Computational redesign of a nanobody against a Bacillaceae acyl-CoA thioester hydrolase

The target is an acyl-CoA thioester hydrolase from Bacillaceae, an enzyme of the kind that splits the thioester bond joining an acyl group to coenzyme A. The chain used here may be only one domain of the full protein.

Target sequence: MHKTTSRIQIRYGETDQMGVVYHANYVIYLEIGRTDFLASLGFKYNEMEESGYVSPVLSIDVHYKKALRYGDTATVYTWLEAYDGLKMTYGYTIVNENGETAVAAKSVHLCVTREGFRPVRVRTAFPELNKAYKLVLEGDA

The binder is a nanobody of 115 residues, numbered straight along the chain rather than by an antibody scheme.

Starting nanobody: QVQLQESGGGLVQAGGSLRLSCAASGSISSDFGLTWYRQAPGKQREWVATMQDDDRLYYASSVEGRFTLSRDNAKNTVYLQMNSLKPEDTAVYYCNLKNNGKFYWGQGTQVTVSS

In silico complex, binder last:
């Protein structure tokens, strides 16, 4: 399975009055993992945007299992869960230093034109990314 | 415009090491990115490792800790050092280079790991 890792050093400003990472900041950690996943395929969001396309988030599903604290190092694992040529579903786990799952999550995305926000198939906008997505999804079997 | 040549493949016993090279020639900038893929007989091509144009490194979990990317910009060459080789590492290894938004493929180099 094509699964990338991203190391996150938990910062003081990301914590709340309970002494743990405030729940909303986990969504930012997912973005870091997704950006590294695309980079491992040779793609960057800014380059895609310069070519006239953007990738909005349709939904994010996050399940909180264990807390993370200031001073912890967390690892984000990111993979492609599903891909149908139009929608991408990413899967994530965030683990603590002991390998215990802190968060499990999924996010769903589209590729759309930058002007007009019209859905576009990935094979039309980014033929090489379409090939890479198919390769990493099928390689999981 | 860009030509890629993989080299360094061969036959090695399990536990051994090889170093693959992917050398780029032609009209190429020094800020290229490079990905290694491999394909075993009868299997789909699978991702191995990526060096981004800013030298960030990414590895498949099956090779992390055993394979290491490095580059020599004077030679426009990226190396894949493969240590602790296993029979399941047997495959044709391909480099895929990204430069100026274009992707280029090499012809592949055979790696065979005997038990």
């Amino acid at each position: 399975m094509h699964k990338t890792t991203s190391r996150i050093q938990i910062r003081y400003g990301e914590t709340d009055q309970m002494g743990v990472v405030y729940h909303a900041n986990y969504v930012i950690y997912l973005e870091i993992g997704r950006t590294d996943f695309l980079a491992s395929l040779g793609f960057k969001y800014n380059e895609m945007e310069e070519s006239g396309y953007v990738s909005p988030v349709l939904s994010i599903d996050v399940h909180y299992k264990k807390a993370l604290r200031y001073g912890d190092t967390a690892t984000v694992y990111t993979w492609l869960e599903a891909y149908d040529g139009l929608k991408m579903t990413y899967g994530y786990t965030i683990v603590n230093e002991n390998g215990e799952t802190a968060v499990a999550a999924k996010s769903v995305h589209l590729c759309v034109t930058r002007e007009g926000f019209r859905p576009v198939r990935v094979r039309t906008a980014f033929p090489e990314l379409n090939k890479a997505y198919k390769l990493v999804l099928e390689g999981d079997a | 415009q860009v030509q890629l040549q993989e080299s360094g493949g061969g036959l090695v016993q399990a536990g051994g090491s090889l170093r693959l090279s992917c050398a780029a020639s032609g009209s190429i900038s020094s800020d290229f990115g490079l990905t290694w893929y491999r394909q075993a007989p009868g299997k789909q091509r699978e991702w191995v490792a990526t060096m981004q144009d800013d030298d960030r490194l990414y590895y498949a979990s099956s090779v992390e800790g055993r394979f290491t990317l490095s580059r020599d910009n004077a030679k426009n060459t990226v190396y894949l050092q493969m240590n602790s080789l296993k029979p399941e590492d047997t495959a044709v290894y391909y480099c895929n280079l990204k430069n100026n938004g274009k992707f280029y493929w090499g012809q592949g180099t055979q790696v065979t790991v005997s038990s």

Every structure and verdict below is a prediction model's reading of the interface; nothing was measured in a laboratory.

The site on the target combines helix residues Asp36, Ala39, Ser40, Glu47, Glu128 and Leu135 with loop residues His2, Gly42, Phe43 and Lys44. It therefore offers greasy patches, exposed backbone and charges of both signs. In the starting model, the nanobody's CDR2 covers the stretch from Asp36 to Ser40 through Thr50, Gln52, Arg56 and Tyr58, while its Asp53 pairs with Lys44. From CDR3, Lys98 reaches Gly42 and Glu47, and Phe103 lies against Phe43 and Glu128. Framework residues Tyr37 and Arg45 rest on Leu135, and Trp47 on His2 and Ser40.

The first variant put glutamate in place of Tyr58, a CDR2 residue that hydrogen-bonded to the target's Asp36 and lay against Asp36, Ala39 and Ser40. It ranked far worse, and the starting design remained the running best. The model could not place Glu58 reliably, so no new contacts can be read. A likely reason is that the mutation gave up an aromatic ring and set a negative charge near the acidic Asp36.

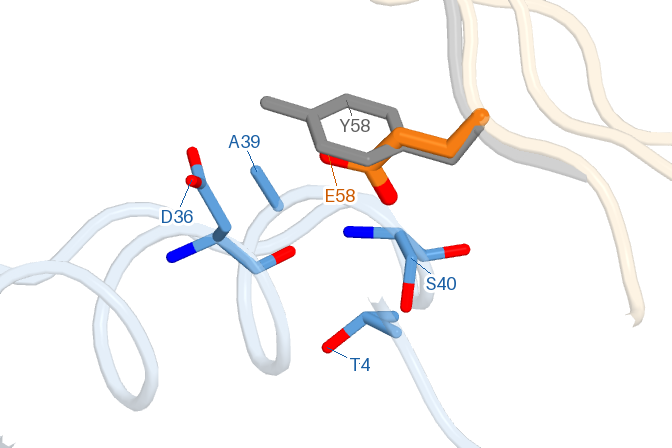
Glutamate in place of Tyr58, laid onto the earlier design's pose, near target residues Thr4, Asp36, Ala39 and Ser40, with the old side chain gray, the new one orange and the target blue. In every panel, a dashed line is a polar contact in that particular model; only those that persist from model to model count as bonds in the text.

Next came three mutations together: tryptophan in place of Gln52, glutamate in place of Asp54, and methionine in place of Phe103. Gln52 touched Ala39 and hydrogen-bonded to its backbone, Asp54 only brushed Lys44, and Phe103 lay against Phe43 and Glu128. This variant is predicted to bind more tightly, and all three mutations were carried forward. Trp52 kept the bond to the Ala39 backbone and spread over Gly42, Phe43 and Lys44 as well; Met103 held its predecessor's contacts, and Glu54 had no lasting one. The binder also shifted, so that Asp31 rather than Asp53 paired with Lys44. The broader surface of tryptophan probably helped, though the three mutations were not separated.

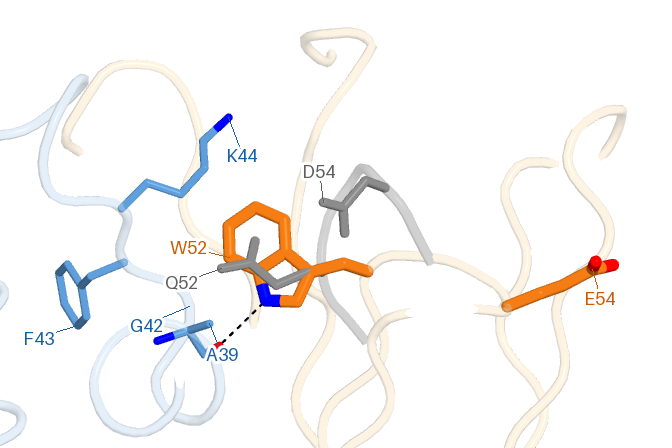
Tryptophan in place of Gln52 and glutamate in place of Asp54, with target residues Ala39, Gly42, Phe43 and Lys44.

Leucine in place of Gly101 followed, in CDR3, where the glycine made only slight contact with Glu128. The mutation is predicted to be very harmful, and it was dropped. Leu101 found no stable partner on the target. Elsewhere, Asp31 left Lys44 and came close to Glu47, and Trp47 lost its hydrogen bond to the Ser40 backbone. Trading an attraction between opposite charges for a repulsion between two acids plausibly accounts for part of the loss.

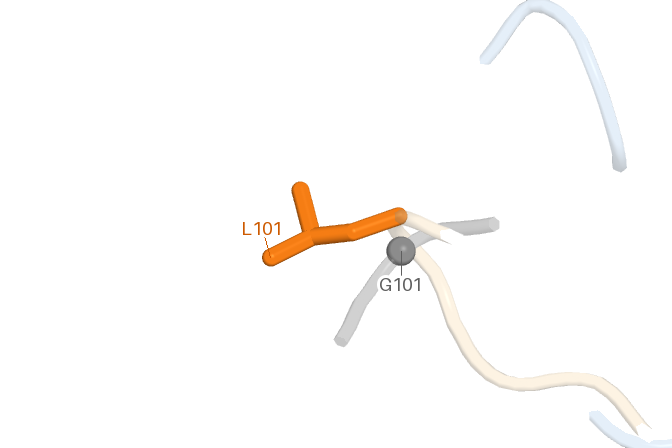
Leucine in place of Gly101, with no target residue close enough to be drawn.

Another variant carried serine in place of Asp53, a CDR2 residue that had no steady contact with the target once the binder had shifted. It ranked far worse and was not kept. Ser53 made no steady contact either, so the contacts do not explain the result.

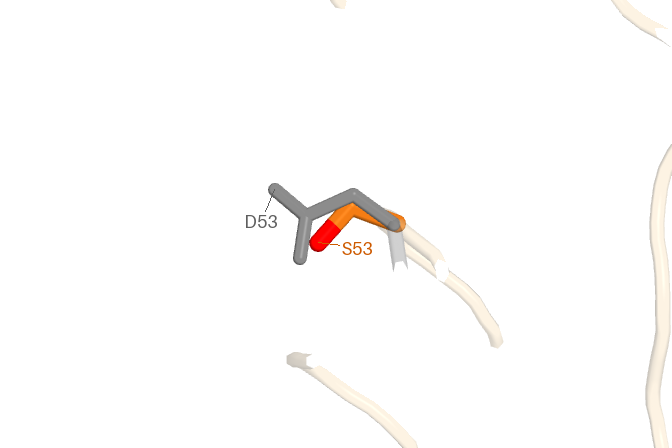
Serine in place of Asp53, with no target residue close enough to be drawn.

Two mutations were then paired: isoleucine in place of Arg56, which by now only grazed Lys44 from CDR2, and leucine in place of Gly101, still a marginal neighbor of Glu128. Together they are predicted to impair binding severely, and the running best stood. Neither new side chain was placed with confidence. Leucine at 101 had already done badly alone in this same background, so the pair says little about Arg56.

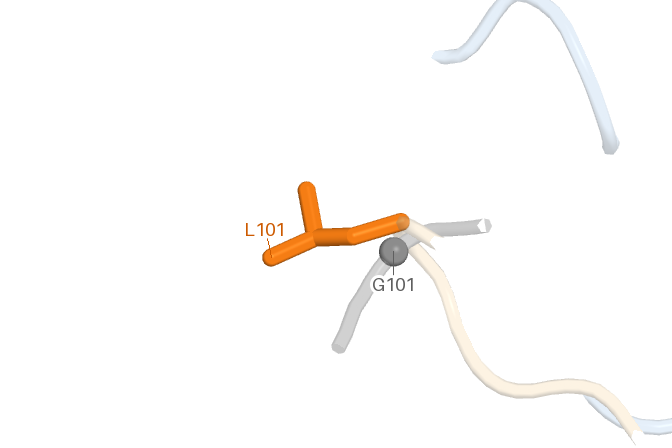
Leucine in place of Gly101, from the variant that also changed Arg56, with no target residue close enough to be drawn.

In the middle of the interface, valine was put in place of Lys98, a CDR3 residue that lay against Phe43 and formed a salt bridge with Glu47. The variant ranked better, and Val98 joined the running best. The salt bridge was gone, but Val98 sat against Gly42 and Phe43, and the backbone of Asn100 gained a hydrogen bond to Glu47. A compact, greasy side chain probably suits the surface around Phe43 better than a long charged one.

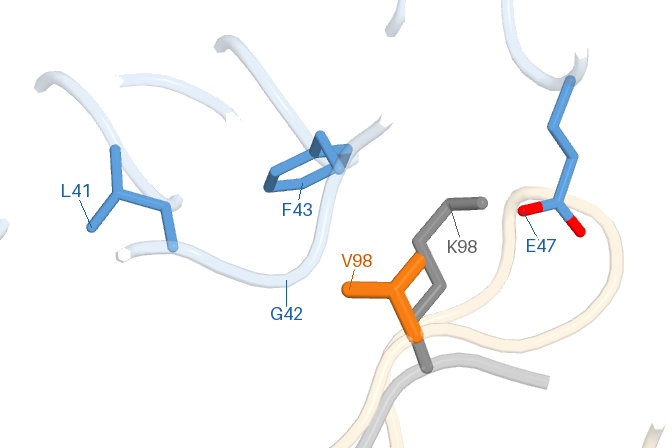
Valine in place of Lys98, with target residues Leu41, Gly42, Phe43 and Glu47.

The following variant had isoleucine in place of Thr50 and glycine in place of Asn99. Thr50, in CDR2, touched Ser40 and hydrogen-bonded to its backbone; Asn99, in CDR3, came only marginally near Glu47. The pair is predicted to bind far more weakly, and neither mutation was retained. The model gave no dependable position for either residue. Isoleucine cannot make the side-chain hydrogen bond that threonine made, which may be part of the cause, but the glycine was never tested apart from it.

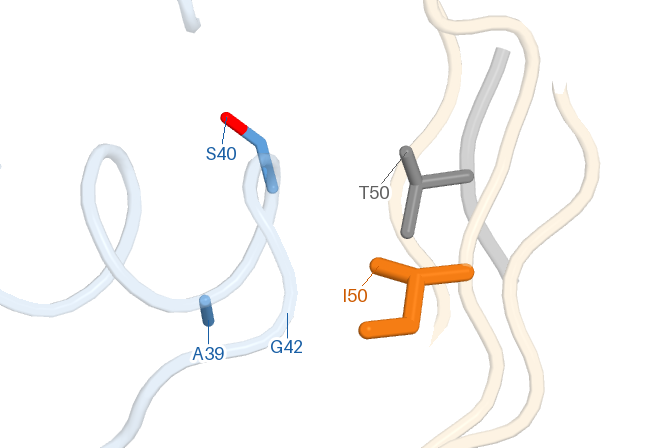
Isoleucine in place of Thr50, with target residues Ala39, Ser40 and Gly42.

Lysine in place of Asn100 was tried alone. Asn100 met the target through its own backbone, hydrogen-bonded to Glu47. The mutation is predicted to be harmless, ranking about level with the running best, which stayed as it was. Lys100 made the same backbone hydrogen bond, which likely explains why the change of side chain mattered so little.

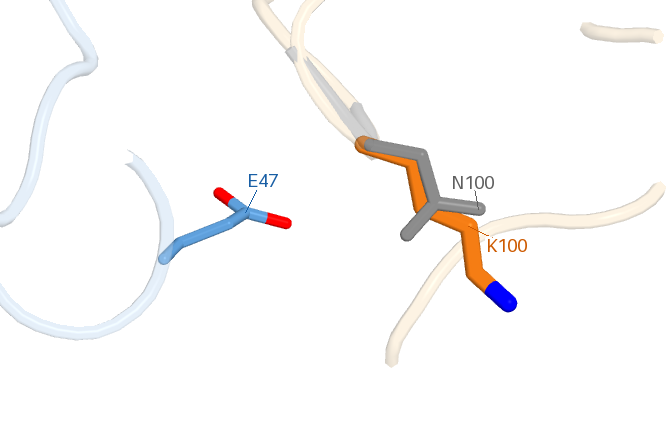
Lysine in place of Asn100, with target residue Glu47.

A triple variant had tryptophan in place of Asp31, tryptophan in place of Val98, and lysine in place of Gly101. Asp31, in CDR1, formed a salt bridge with Lys44; Val98 covered Gly42 and Phe43; Gly101 lay at the edge of Glu47 and Glu128. It ranked far worse and was set aside. None of the three new residues had a trustworthy position. Losing the negative charge opposite Lys44 may have contributed, but the mutations cannot be told apart.

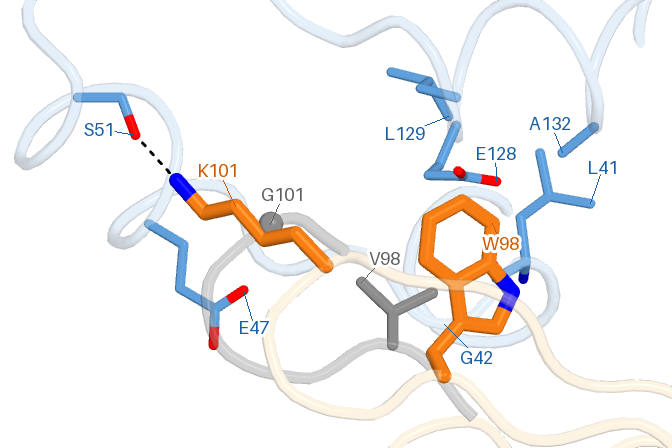
Tryptophan in place of Val98 and lysine in place of Gly101, with target residues Leu41, Gly42, Glu47, Ser51, Glu128, Leu129 and Ala132.

Three more mutations arrived together: tyrosine in place of Thr50, asparagine in place of Tyr58, and phenylalanine in place of Met103, which restored the starting residue there. Thr50 bonded to the Ser40 backbone, Tyr58 covered Asp36, Ala39 and Ser40 and hydrogen-bonded to Asp36, and Met103 touched Phe43 and Glu128, with a backbone hydrogen bond to the latter. The variant is predicted to be far weaker, and nothing was carried over. No new contact could be read with confidence. The smaller asparagine lacks tyrosine's ring, a plausible contributor among three.

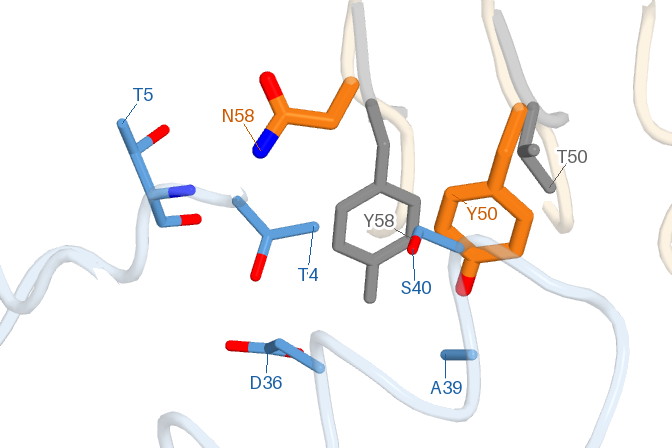
Tyrosine in place of Thr50 and asparagine in place of Tyr58, laid onto the earlier design's pose, with target residues Thr4, Thr5, Asp36, Ala39 and Ser40.

Leucine in place of Gly101 came back, now beside Val98 and joined by tyrosine in place of Asn99. Both old residues lay at the fringe, Asn99 near Glu47 and Gly101 near Glu47 and Glu128. This time the variant is predicted to improve binding, and both mutations entered the running best. Leu101 rested against Glu47, Tyr99 had no steady contact, and Trp47 lost its hydrogen bond to the Ser40 backbone. Leucine offers more surface than glycine, which may help here; whether Val98 or Tyr99 made it tolerable is unresolved.

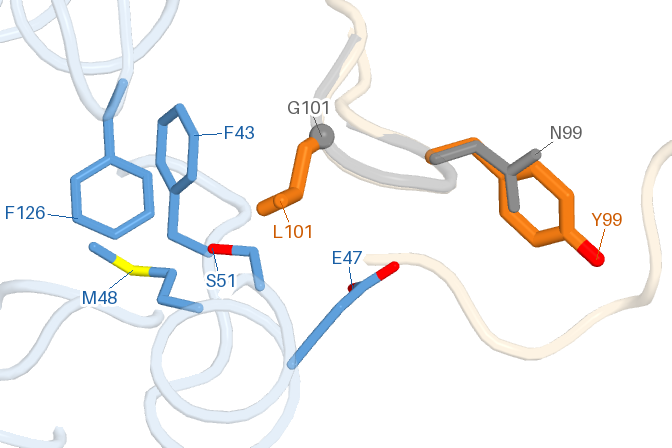
Leucine in place of Gly101 and tyrosine in place of Asn99, with target residues Phe43, Glu47, Met48, Ser51 and Phe126.

Arginine in place of Tyr58 tested a positive charge beside Asp36, where the tyrosine was still hydrogen-bonded and still covering Ala39 and Ser40. It ranked far worse, leaving the running best untouched. Arg58 had no reliable placement. Opposite charge evidently did not make up for the tyrosine, probably because its aromatic surface was lost.

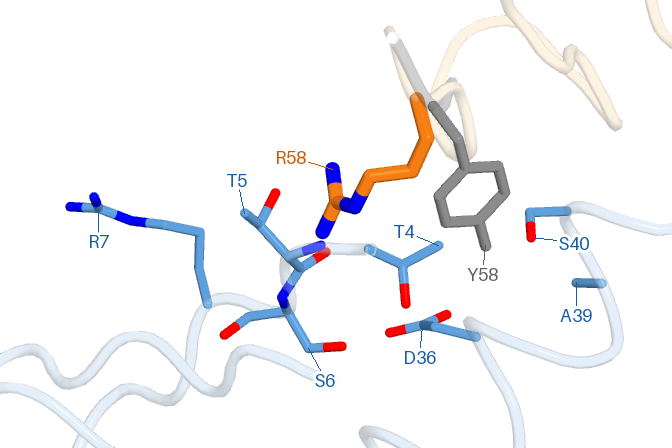
Arginine in place of Tyr58, laid onto the earlier design's pose, with target residues Thr4, Thr5, Ser6, Arg7, Asp36, Ala39 and Ser40.

Valine in place of Thr50 was combined with isoleucine in place of Leu101. The threonine held Ser40 by contact and by a hydrogen bond to its backbone; the leucine lay against Glu47. Together they are predicted to be very harmful, and both were discarded. Val50 still touched Ser40 but without the hydrogen bond, and Ile101 still met Glu47. Met103 lost its backbone bond to Glu128, and Trp105 its contact with Leu135. Valine is close to threonine in size but cannot hydrogen-bond through its side chain, so that lost bond is a reasonable suspect.

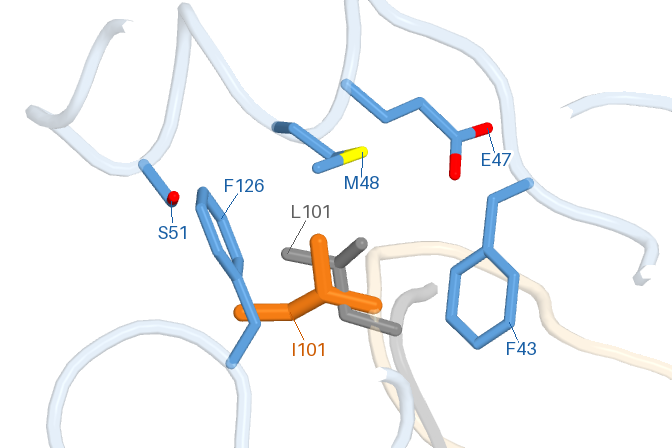
Isoleucine in place of Leu101, with target residues Phe43, Glu47, Met48, Ser51 and Phe126.

In CDR2, glutamate in place of Trp52 was joined by methionine in place of Tyr58. Trp52 covered Ala39, Gly42 and Lys44 and bonded to the Ala39 backbone; Tyr58 had its usual hold on Asp36, Ala39 and Ser40. The variant is predicted to impair binding badly, so both aromatic residues stayed. Glu52 kept Ala39 and Lys44 but sat near the like-charged Asp36, while Met58 kept all three neighbors without the hydrogen bond. Arg56 gained a salt bridge with Asp36, yet Asp31 lost its own with Lys44. Repulsion between Glu52 and Asp36 probably hurt, though the share of each mutation is unknown.

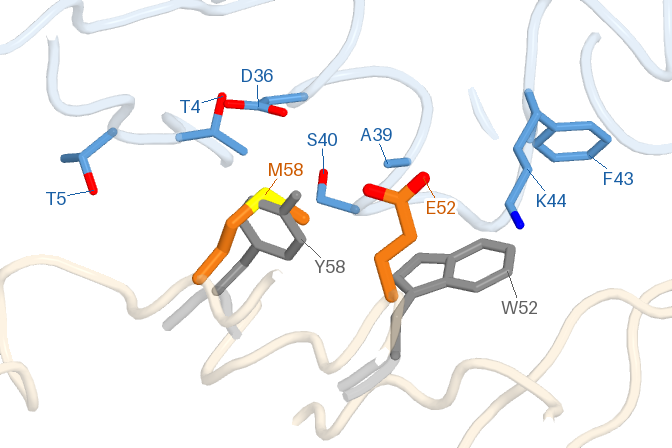
Methionine in place of Tyr58 and glutamate in place of Trp52, with target residues Thr4, Thr5, Asp36, Ala39, Ser40, Phe43 and Lys44.

Glycine in place of Asp55, which had no steady contact, was paired with lysine in place of Val98, a return to the starting residue where valine covered Gly42 and Phe43. The pair ranked far worse and was rejected. Lys98 regained its salt bridge with Glu47 but not the contact with Gly42 and Phe43, and Met103 lost its backbone bond to Glu128. The lost greasy contact probably cost more than the salt bridge returned, although the effect of Gly55 is not separated.

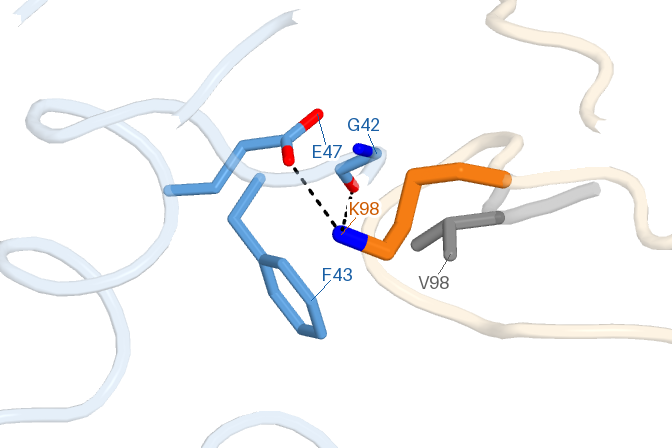
Lysine in place of Val98, with the old binder laid onto the new pose, and target residues Gly42, Phe43 and Glu47.

Arginine in place of Val98 was tried with aspartate in place of Lys102. Val98 again covered Gly42 and Phe43, while Lys102 was only loosely near Glu128. This variant too is predicted to bind far more weakly, and the running best held. Arg98 made a salt bridge with Glu47, a hydrogen bond to the Gly42 backbone and contact with Phe43; Asp102 touched nothing steadily. Met103 lost its bond to Glu128 and Trp105 its contact with Leu135, losses that may outweigh what the arginine gained.

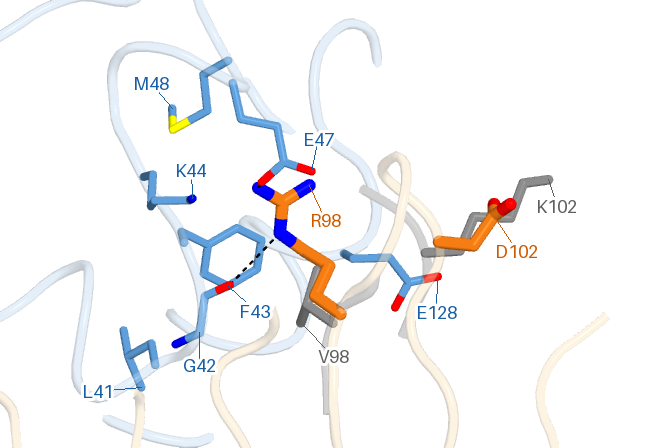
Arginine in place of Val98 and aspartate in place of Lys102, with target residues Leu41, Gly42, Phe43, Lys44, Glu47, Met48 and Glu128.

The best design overall was therefore the one carrying Trp52, Glu54, Val98, Tyr99, Leu101 and Met103, and it ranked far better than the start.

Final nanobody: QVQLQESGGGLVQAGGSLRLSCAASGSISSDFGLTWYRQAPGKQREWVATMWDEDRLYYASSVEGRFTLSRDNAKNTVYLQMNSLKPEDTAVYYCNLVYNLKMYWGQGTQVTVSS

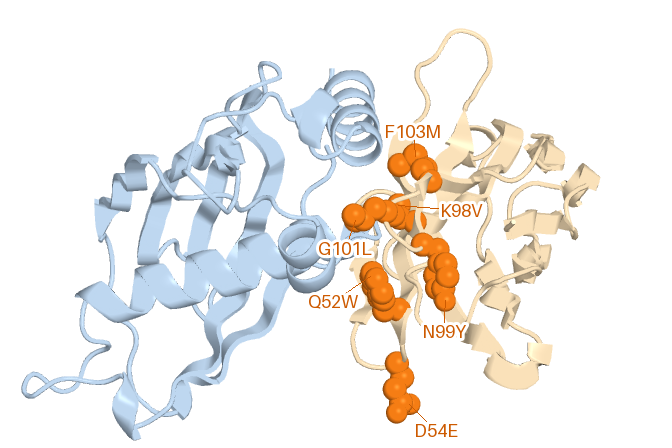
The whole final complex, with the target pale blue, the binder pale orange and the side chains that differ from the start shown as orange spheres.

For this target, the predictions favor a CDR2 that keeps Tyr58 over Asp36, Ala39 and Ser40. Glutamate and arginine each failed there alone, and asparagine and methionine failed in combinations, so neither charge nor greasy contact seems a substitute for a ring that can also hydrogen-bond. At position 50 they favor threonine, small and able to bond to the Ser40 backbone; isoleucine, tyrosine and valine all did badly, though never alone. At 52 a broad aromatic residue looks best, with the caution that tryptophan arrived in company, as did the glutamate that failed.

In CDR3, position 98 wants a compact greasy side chain against Gly42 and Phe43. Valine beat lysine in a clean comparison, and variants with lysine, arginine or tryptophan in its place, all combined with other mutations, fell far behind. Leucine at 101 depends on its surroundings: harmful beside Lys98 and Asn99, favorable with Val98 and Tyr99. Position 100 works through its backbone and tolerates asparagine or lysine. Methionine at 103 serves well against Phe43 and Glu128, but its own contribution was never isolated.

An acidic residue at 31 pairs with Lys44 and seems worth keeping, while extra acid near Asp36 or Glu47 is best avoided. Asp53 also appears worth leaving alone, for reasons the contacts do not reveal.